User: The target is a fascin domain-containing protein from Cyanophyceae.

Target sequence: MPGIKIALKADTGNYLSRCNNCIPGGAYPDSAFVHVTELAGSPWAHWEIEHLDNGKYILKADTGNYLSRCNNCIPGGAYPDSVFVHVTDAASTPAAQWEIERLDNGKYAFKANTGNYMSRCNNCISGGAYPDSVFVHVADAASTPAAQWEIIFLP

Starting minibinder: DEKLRKKIEKVKELAEEFLRPYFENDEEFEEFLNSELTPEEVRRYIKKLIKRYKRKLKKAKKSGASKSEISGTKNQIVYLYIFLEYALKILEQ

Computed backbone of the complex, before any changes:
Amino acid sequence: MPGIKIALKADTGNYLSRCNNCIPGGAYPDSAFVHVTELAGSPWAHWEIEHLDNGKYILKADTGNYLSRCNNCIPGGAYPDSVFVHVTDAASTPAAQWEIERLDNGKYAFKANTGNYMSRCNNCISGGAYPDSVFVHVADAASTPAAQWEIIFLP
Amino acid sequence: DEKLRKKIEKVKELAEEFLRPYFENDEEFEEFLNSELTPEEVRRYIKKLIKRYKRKLKKAKKSGASKSEISGTKNQIVYLYIFLEYALKILEQ
């Protein structure tokens, strides 16, 4: 069953994207960053969202792998839980399964299996390829613009 | 308009695959499918479903339903919003 194709726009106006080899010493080659400014020609910023039978959501990248919380995956990262794009079987992987909350302002928050929310994180990785990485550290998304995402539907 | 007809057929296919279980019964679902599926009709029907599921959520919280049931109902409401926005994108482009 194909998912709905989307992009996720952060509070900066940039898009959530898979980023290959962007974190020296990171646990996996594909991490998540918020650096893409234009969706046309940027398949790494295109996601397929799928609703699971357990009520949660999975987000498939252009590689076919899934967006997932990743504990202690970045040496020297600002928080223990980062976001990588390494999971091949999201339906069996709770860390790759997200609850989605629609906020009063019409934006969406993505809650990981820890109860914390996925958020843009500025200058949180020493030596990362871009200033804005993605962590799962926010406890209150409604008060945190960086944890609030616009869903942009793609053709 | 053939272009518009194709867009409506796409929304019908998506609704059949993803939305049928959200309606109270098959008669209600068929009423939706036969409603010309203008953006106004799609908004009307899906917002009606959203209201119904919001009432279900409120009732579940008041009755002390499990965390799993409450979370499931919340995610159903989010899915209805996502479907509405996607369907309108198809119809209005």

Model: All structures and binding changes discussed here come from computation, not from experiment.

User: The binder's Y86, on helix 4, rests against the target's I4 and F153. What does Y86K do?

Model: Predicted affinity decreases, and the binder has no reliable placement on the target. A flexible, charged lysine probably suits these hydrophobic residues less well than a ring does.

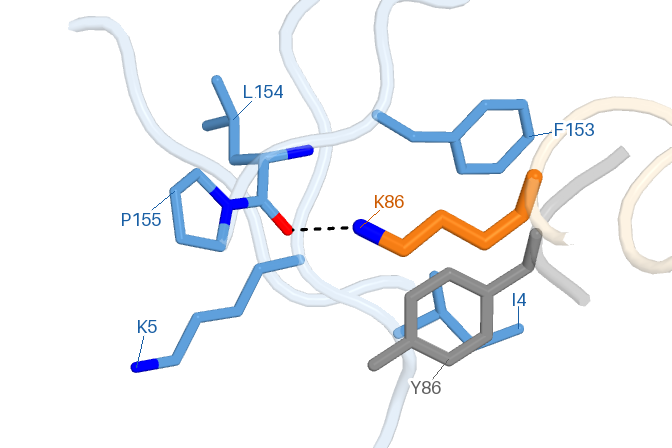
Y86K near the target's I4 and F153, with the old side chain gray, the new one orange and target residues blue. Dashes in these pictures mark polar contacts in a single prediction; only those that persist from model to model count as bonds in the text.

User: And Y86R, against the same two residues?

Model: This design is also a poorer predicted binder, with an uncertain pose. Arginine's flat but charged end seems no replacement for the aromatic ring.

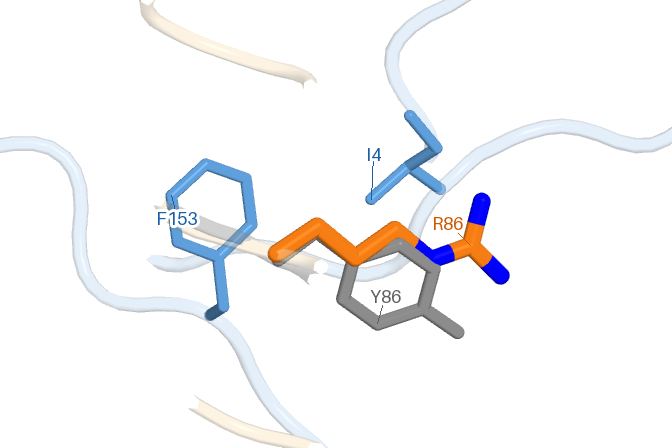
Y86R beside the target's I4 and F153.

User: Further back on helix 4, I82 touches the target's I151 and F153. How does I82F fare?

Model: Predicted affinity is about the same. The ring keeps both contacts and adds the target's I49, Y57 and I100, but the binder's N75 loses hold of Y57. Gains and losses may cancel, and the starting design remains the template.

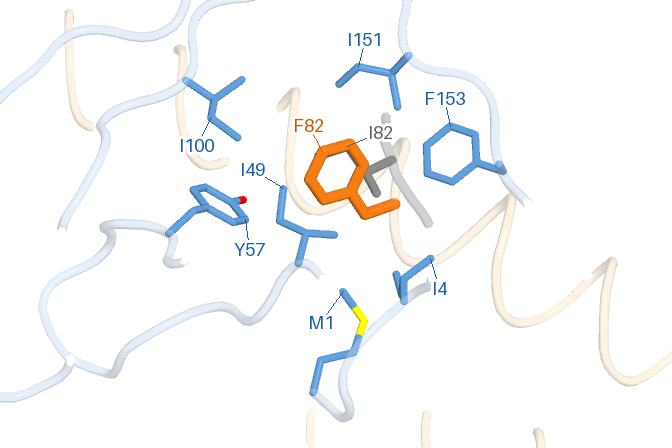
I82F among the target's I49, Y57, I100, I151 and F153.

User: The binder's N75 hydrogen-bonds to the target's G55 backbone and Y57, while Y79 lies against the target's H51 and Y57. What about N75Y/Y79N?

Model: The modelled interaction holds roughly steady. Y75 hydrogen-bonds to the target's E99, and N79 to its H51 and Y57. These may only offset losses, including the bond from the binder's S71 to E99.

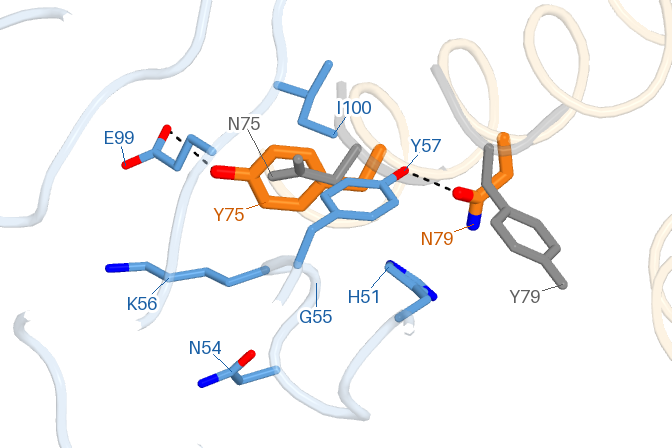
N75Y/Y79N with the target's H51, G55, Y57 and E99.

User: F18, on helix 1, grazes the target's M1 and P2. What if F18Y/Y79F changes it along with the tyrosine beside H51 and Y57?

Model: There is little change in predicted affinity. Y18 hydrogen-bonds to the backbone of P2, and F79 keeps the tyrosine's contacts. Position 79 bonds to Y57 through its own backbone, so its hydroxyl looks dispensable.

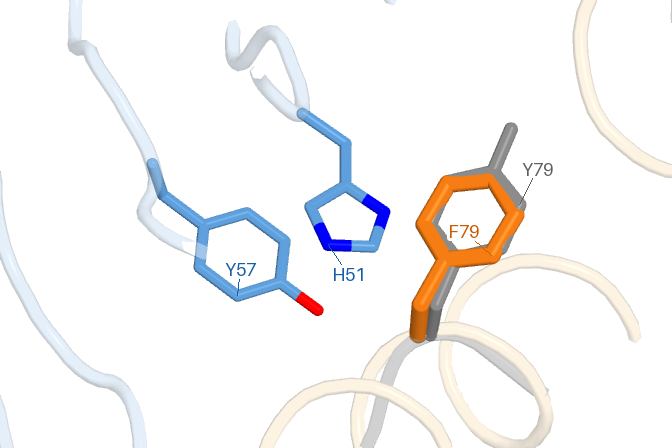
Y79F next to the target's H51 and Y57.

User: How does Y86F do against the target's I4 and F153?

Model: It is a comparable predicted binder. F86 keeps both contacts, though the binder's E85 loses a hydrogen bond to the target's Y108. Given the lysine and arginine results, the ring seems to matter more than the hydroxyl.

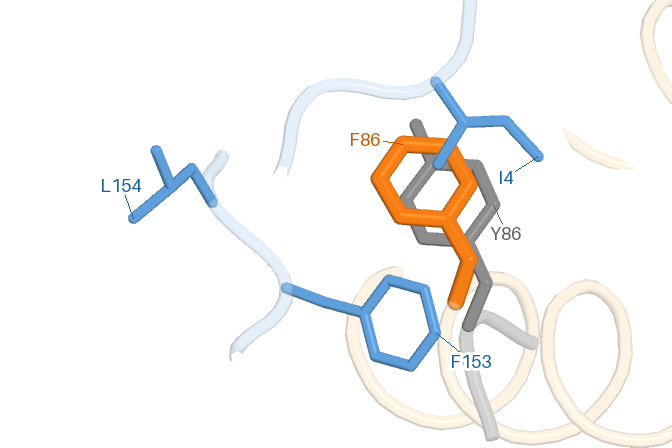
Y86F with the target's I4 and F153.

User: N75D/V78I/Y86F combines that with substitutions at N75, by the target's G55 and Y57, and V78, which touches its I100, E101 and Y108. What happens?

Model: The modelled interface deteriorates, leaving no dependable pose. Y86F alone is neutral, so suspicion falls on the other two or the combination. Aspartate may be repelled by the target's E99, or isoleucine may crowd its site.

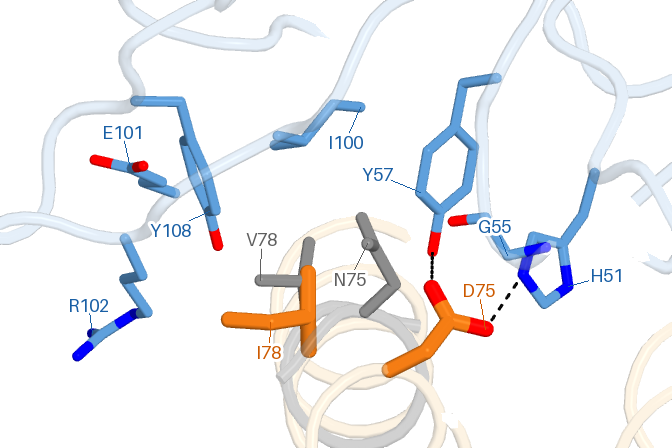
N75D and V78I near the target's G55, Y57, I100, E101 and Y108.

User: What about N75Q, lengthening the amide that bonds to the target's G55 backbone?

Model: Predicted affinity increases greatly, and this design becomes the template. Q75 still touches the target's G55 and Y57, and now lies against E99 and hydrogen-bonds to the I100 backbone. The extra methylene probably brings the amide within reach of a better partner.

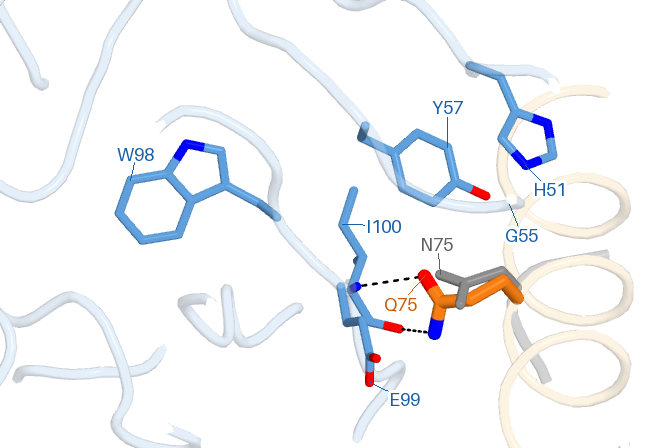
N75Q among the target's G55, Y57, E99 and I100.

User: K89, near the end of helix 4, only brushes the target's F153. What does K89H do?

Model: The modelled interaction gets stronger, so H89 joins the template. Histidine settles against F153, where a compact ring likely fits better than a mobile, charged chain.

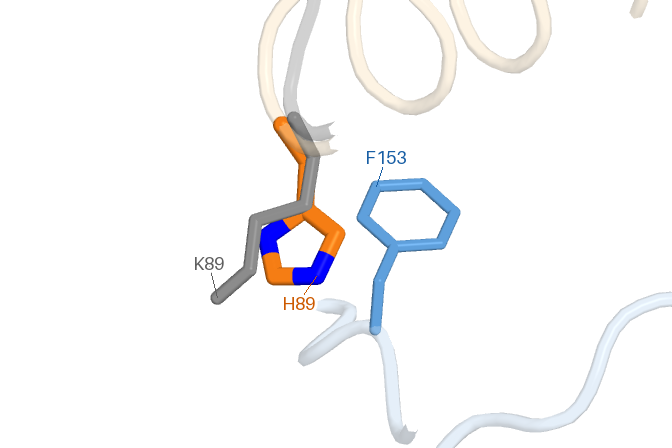
K89H beside the target's F153.

User: In this template, F18 rests on the target's M1. How does F18Y do alone?

Model: Predicted affinity hardly moves, and F18 stays. Tyrosine touches P2 as well as M1, but this extra contact at the target's N-terminus apparently adds little.

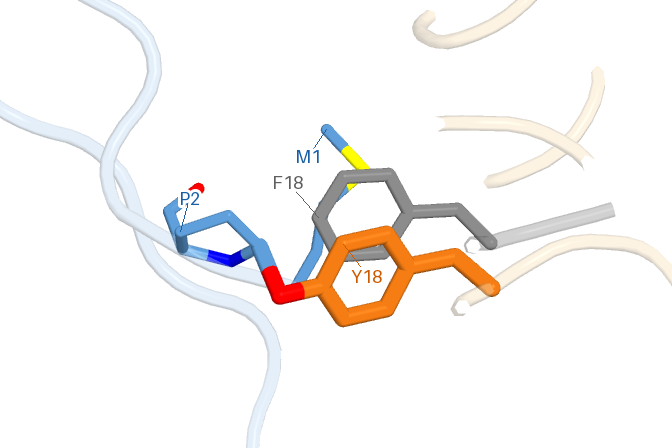
F18Y near the target's M1 and P2.

User: And F18M/V78P/Y79F? Those binder residues currently touch the target's M1, I100, and H51 and Y57, respectively.

Model: This is a better predicted binder and the new template. M18 reaches the target's I4, P78 stays on I100, and F79 lies against H51 and Y57. The binder's K74 also nears the like-charged target K111. Better hydrophobic fit may explain the gain, but no single substitution can be credited, and proline is surprising within a helix.

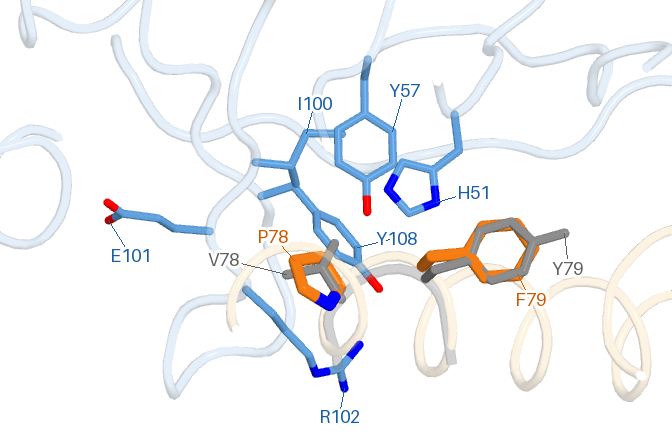
Y79F and V78P with the target's H51, Y57 and I100.

User: Q75 touches the target's G55, Y57 and E99 and bonds to its I100 backbone. What does Q75H do?

Model: The modelled interaction gets weaker, so glutamine stays. H75 hydrogen-bonds to E99 but loses the other three partners, and the binder's S71 and F79 each lose a hydrogen bond. The rigid ring probably cannot reach the I100 backbone as glutamine does.

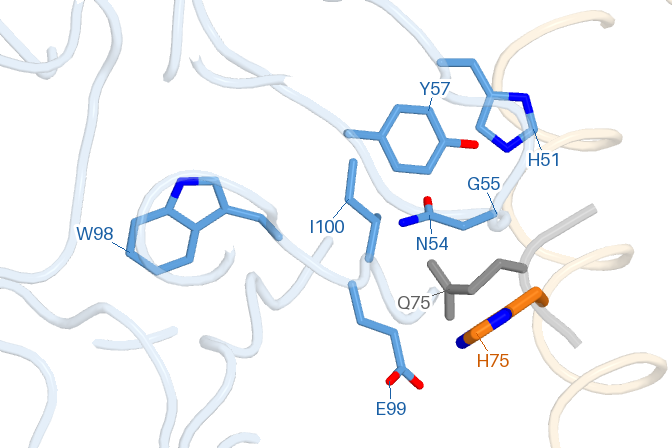
Q75H near the target's G55, Y57, E99 and I100.

User: Neither L19 on helix 1 nor G72 on helix 4 has a lasting target contact. What about L19M/G72K?

Model: The modelled interface improves, and both enter the template. K72 hydrogen-bonds to the target's D53 backbone and touches N54, while M19 stays out of contact. The binder's Y22 and Q75 backbone gain bonds to the target's H51, and K74 no longer sits close to K111. Lysine's reach into the loop is a plausible cause, though M19 could help indirectly.

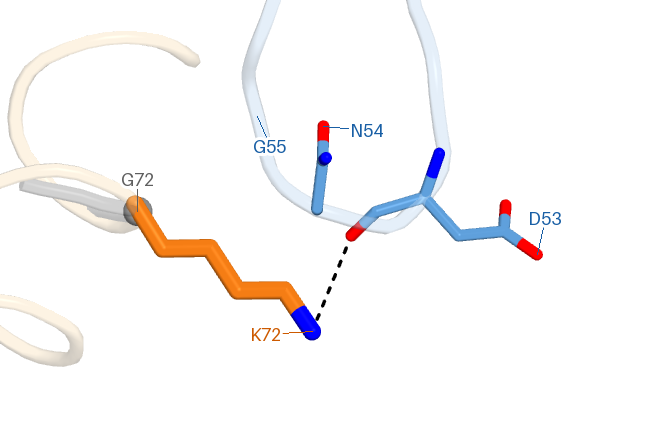
G72K by the target's D53, N54 and G55.

User: What does K74P/F79N/I82V do? K74 skims the target's E101, F79 touches its I4, H51 and Y57, and I82 its Y108, I151 and F153.

Model: Predicted affinity decreases sharply, no trustworthy pose emerges, and the template stands. A second proline may disrupt helix 4, and the smaller residues at 79 and 82 may leave gaps. Their shares are unclear, especially as N79 is tolerated alongside N75Y.

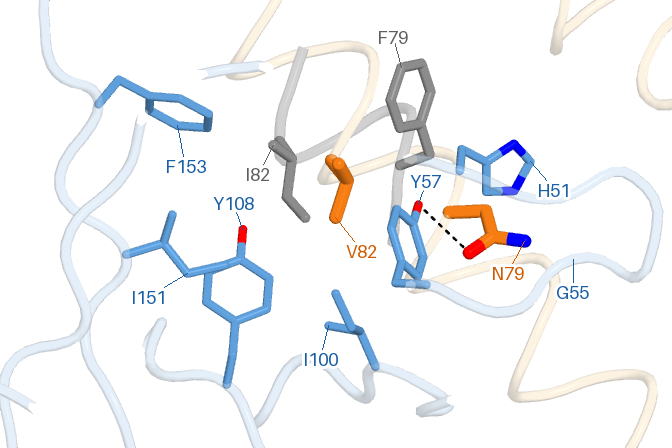
I82V and F79N among the target's H51, Y57, Y108, I151 and F153.

User: And K74L, at that glancing contact with the target's E101?

Model: The modelled interaction is essentially unchanged, so K74 stays. Leucine finds no stable contact, suggesting this position contributes little directly.

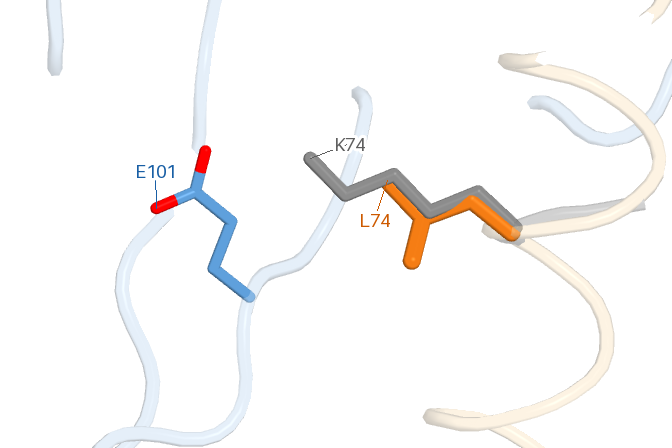
K74L near the target's E101.

User: Which design is best overall, and what does this target want?

Model: The best carries F18M/L19M/G72K/N75Q/V78P/Y79F/K89H. It is a far better predicted binder than the start, with a confidently modelled interface.

Its sequence: DEKLRKKIEKVKELAEEMMRPYFENDEEFEEFLNSELTPEEVRRYIKKLIKRYKRKLKKAKKSGASKSEISKTKQQIPFLYIFLEYALHILEQ

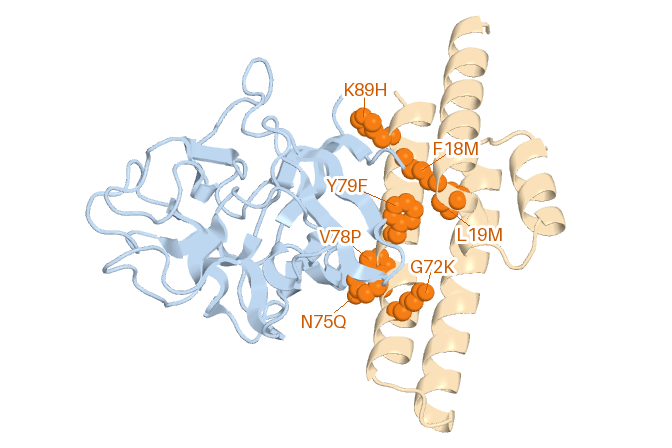
The final complex, with the target pale blue, the binder pale orange and side chains that differ from the start as orange spheres.

The predictions favor an interface carried by helix 4. Its clearest preference is glutamine at 75, reaching the target's I100 backbone. Around the target's F153, they favor isoleucine or phenylalanine at 82, tyrosine or phenylalanine at 86, and histidine at 89. The binder's Y81 and E85 are never varied but engage the target's R102, E85 through a salt bridge.

With support only from combined substitutions, they also favor K72 at the target's D53 loop, P78 on I100, F79 against H51 and Y57, and M18 on I4.

They disfavor lysine or arginine at binder position 86 and histidine in place of Q75. Less certainly, avoid aspartate at 75, and proline at 74 combined with smaller side chains at 79 and 82.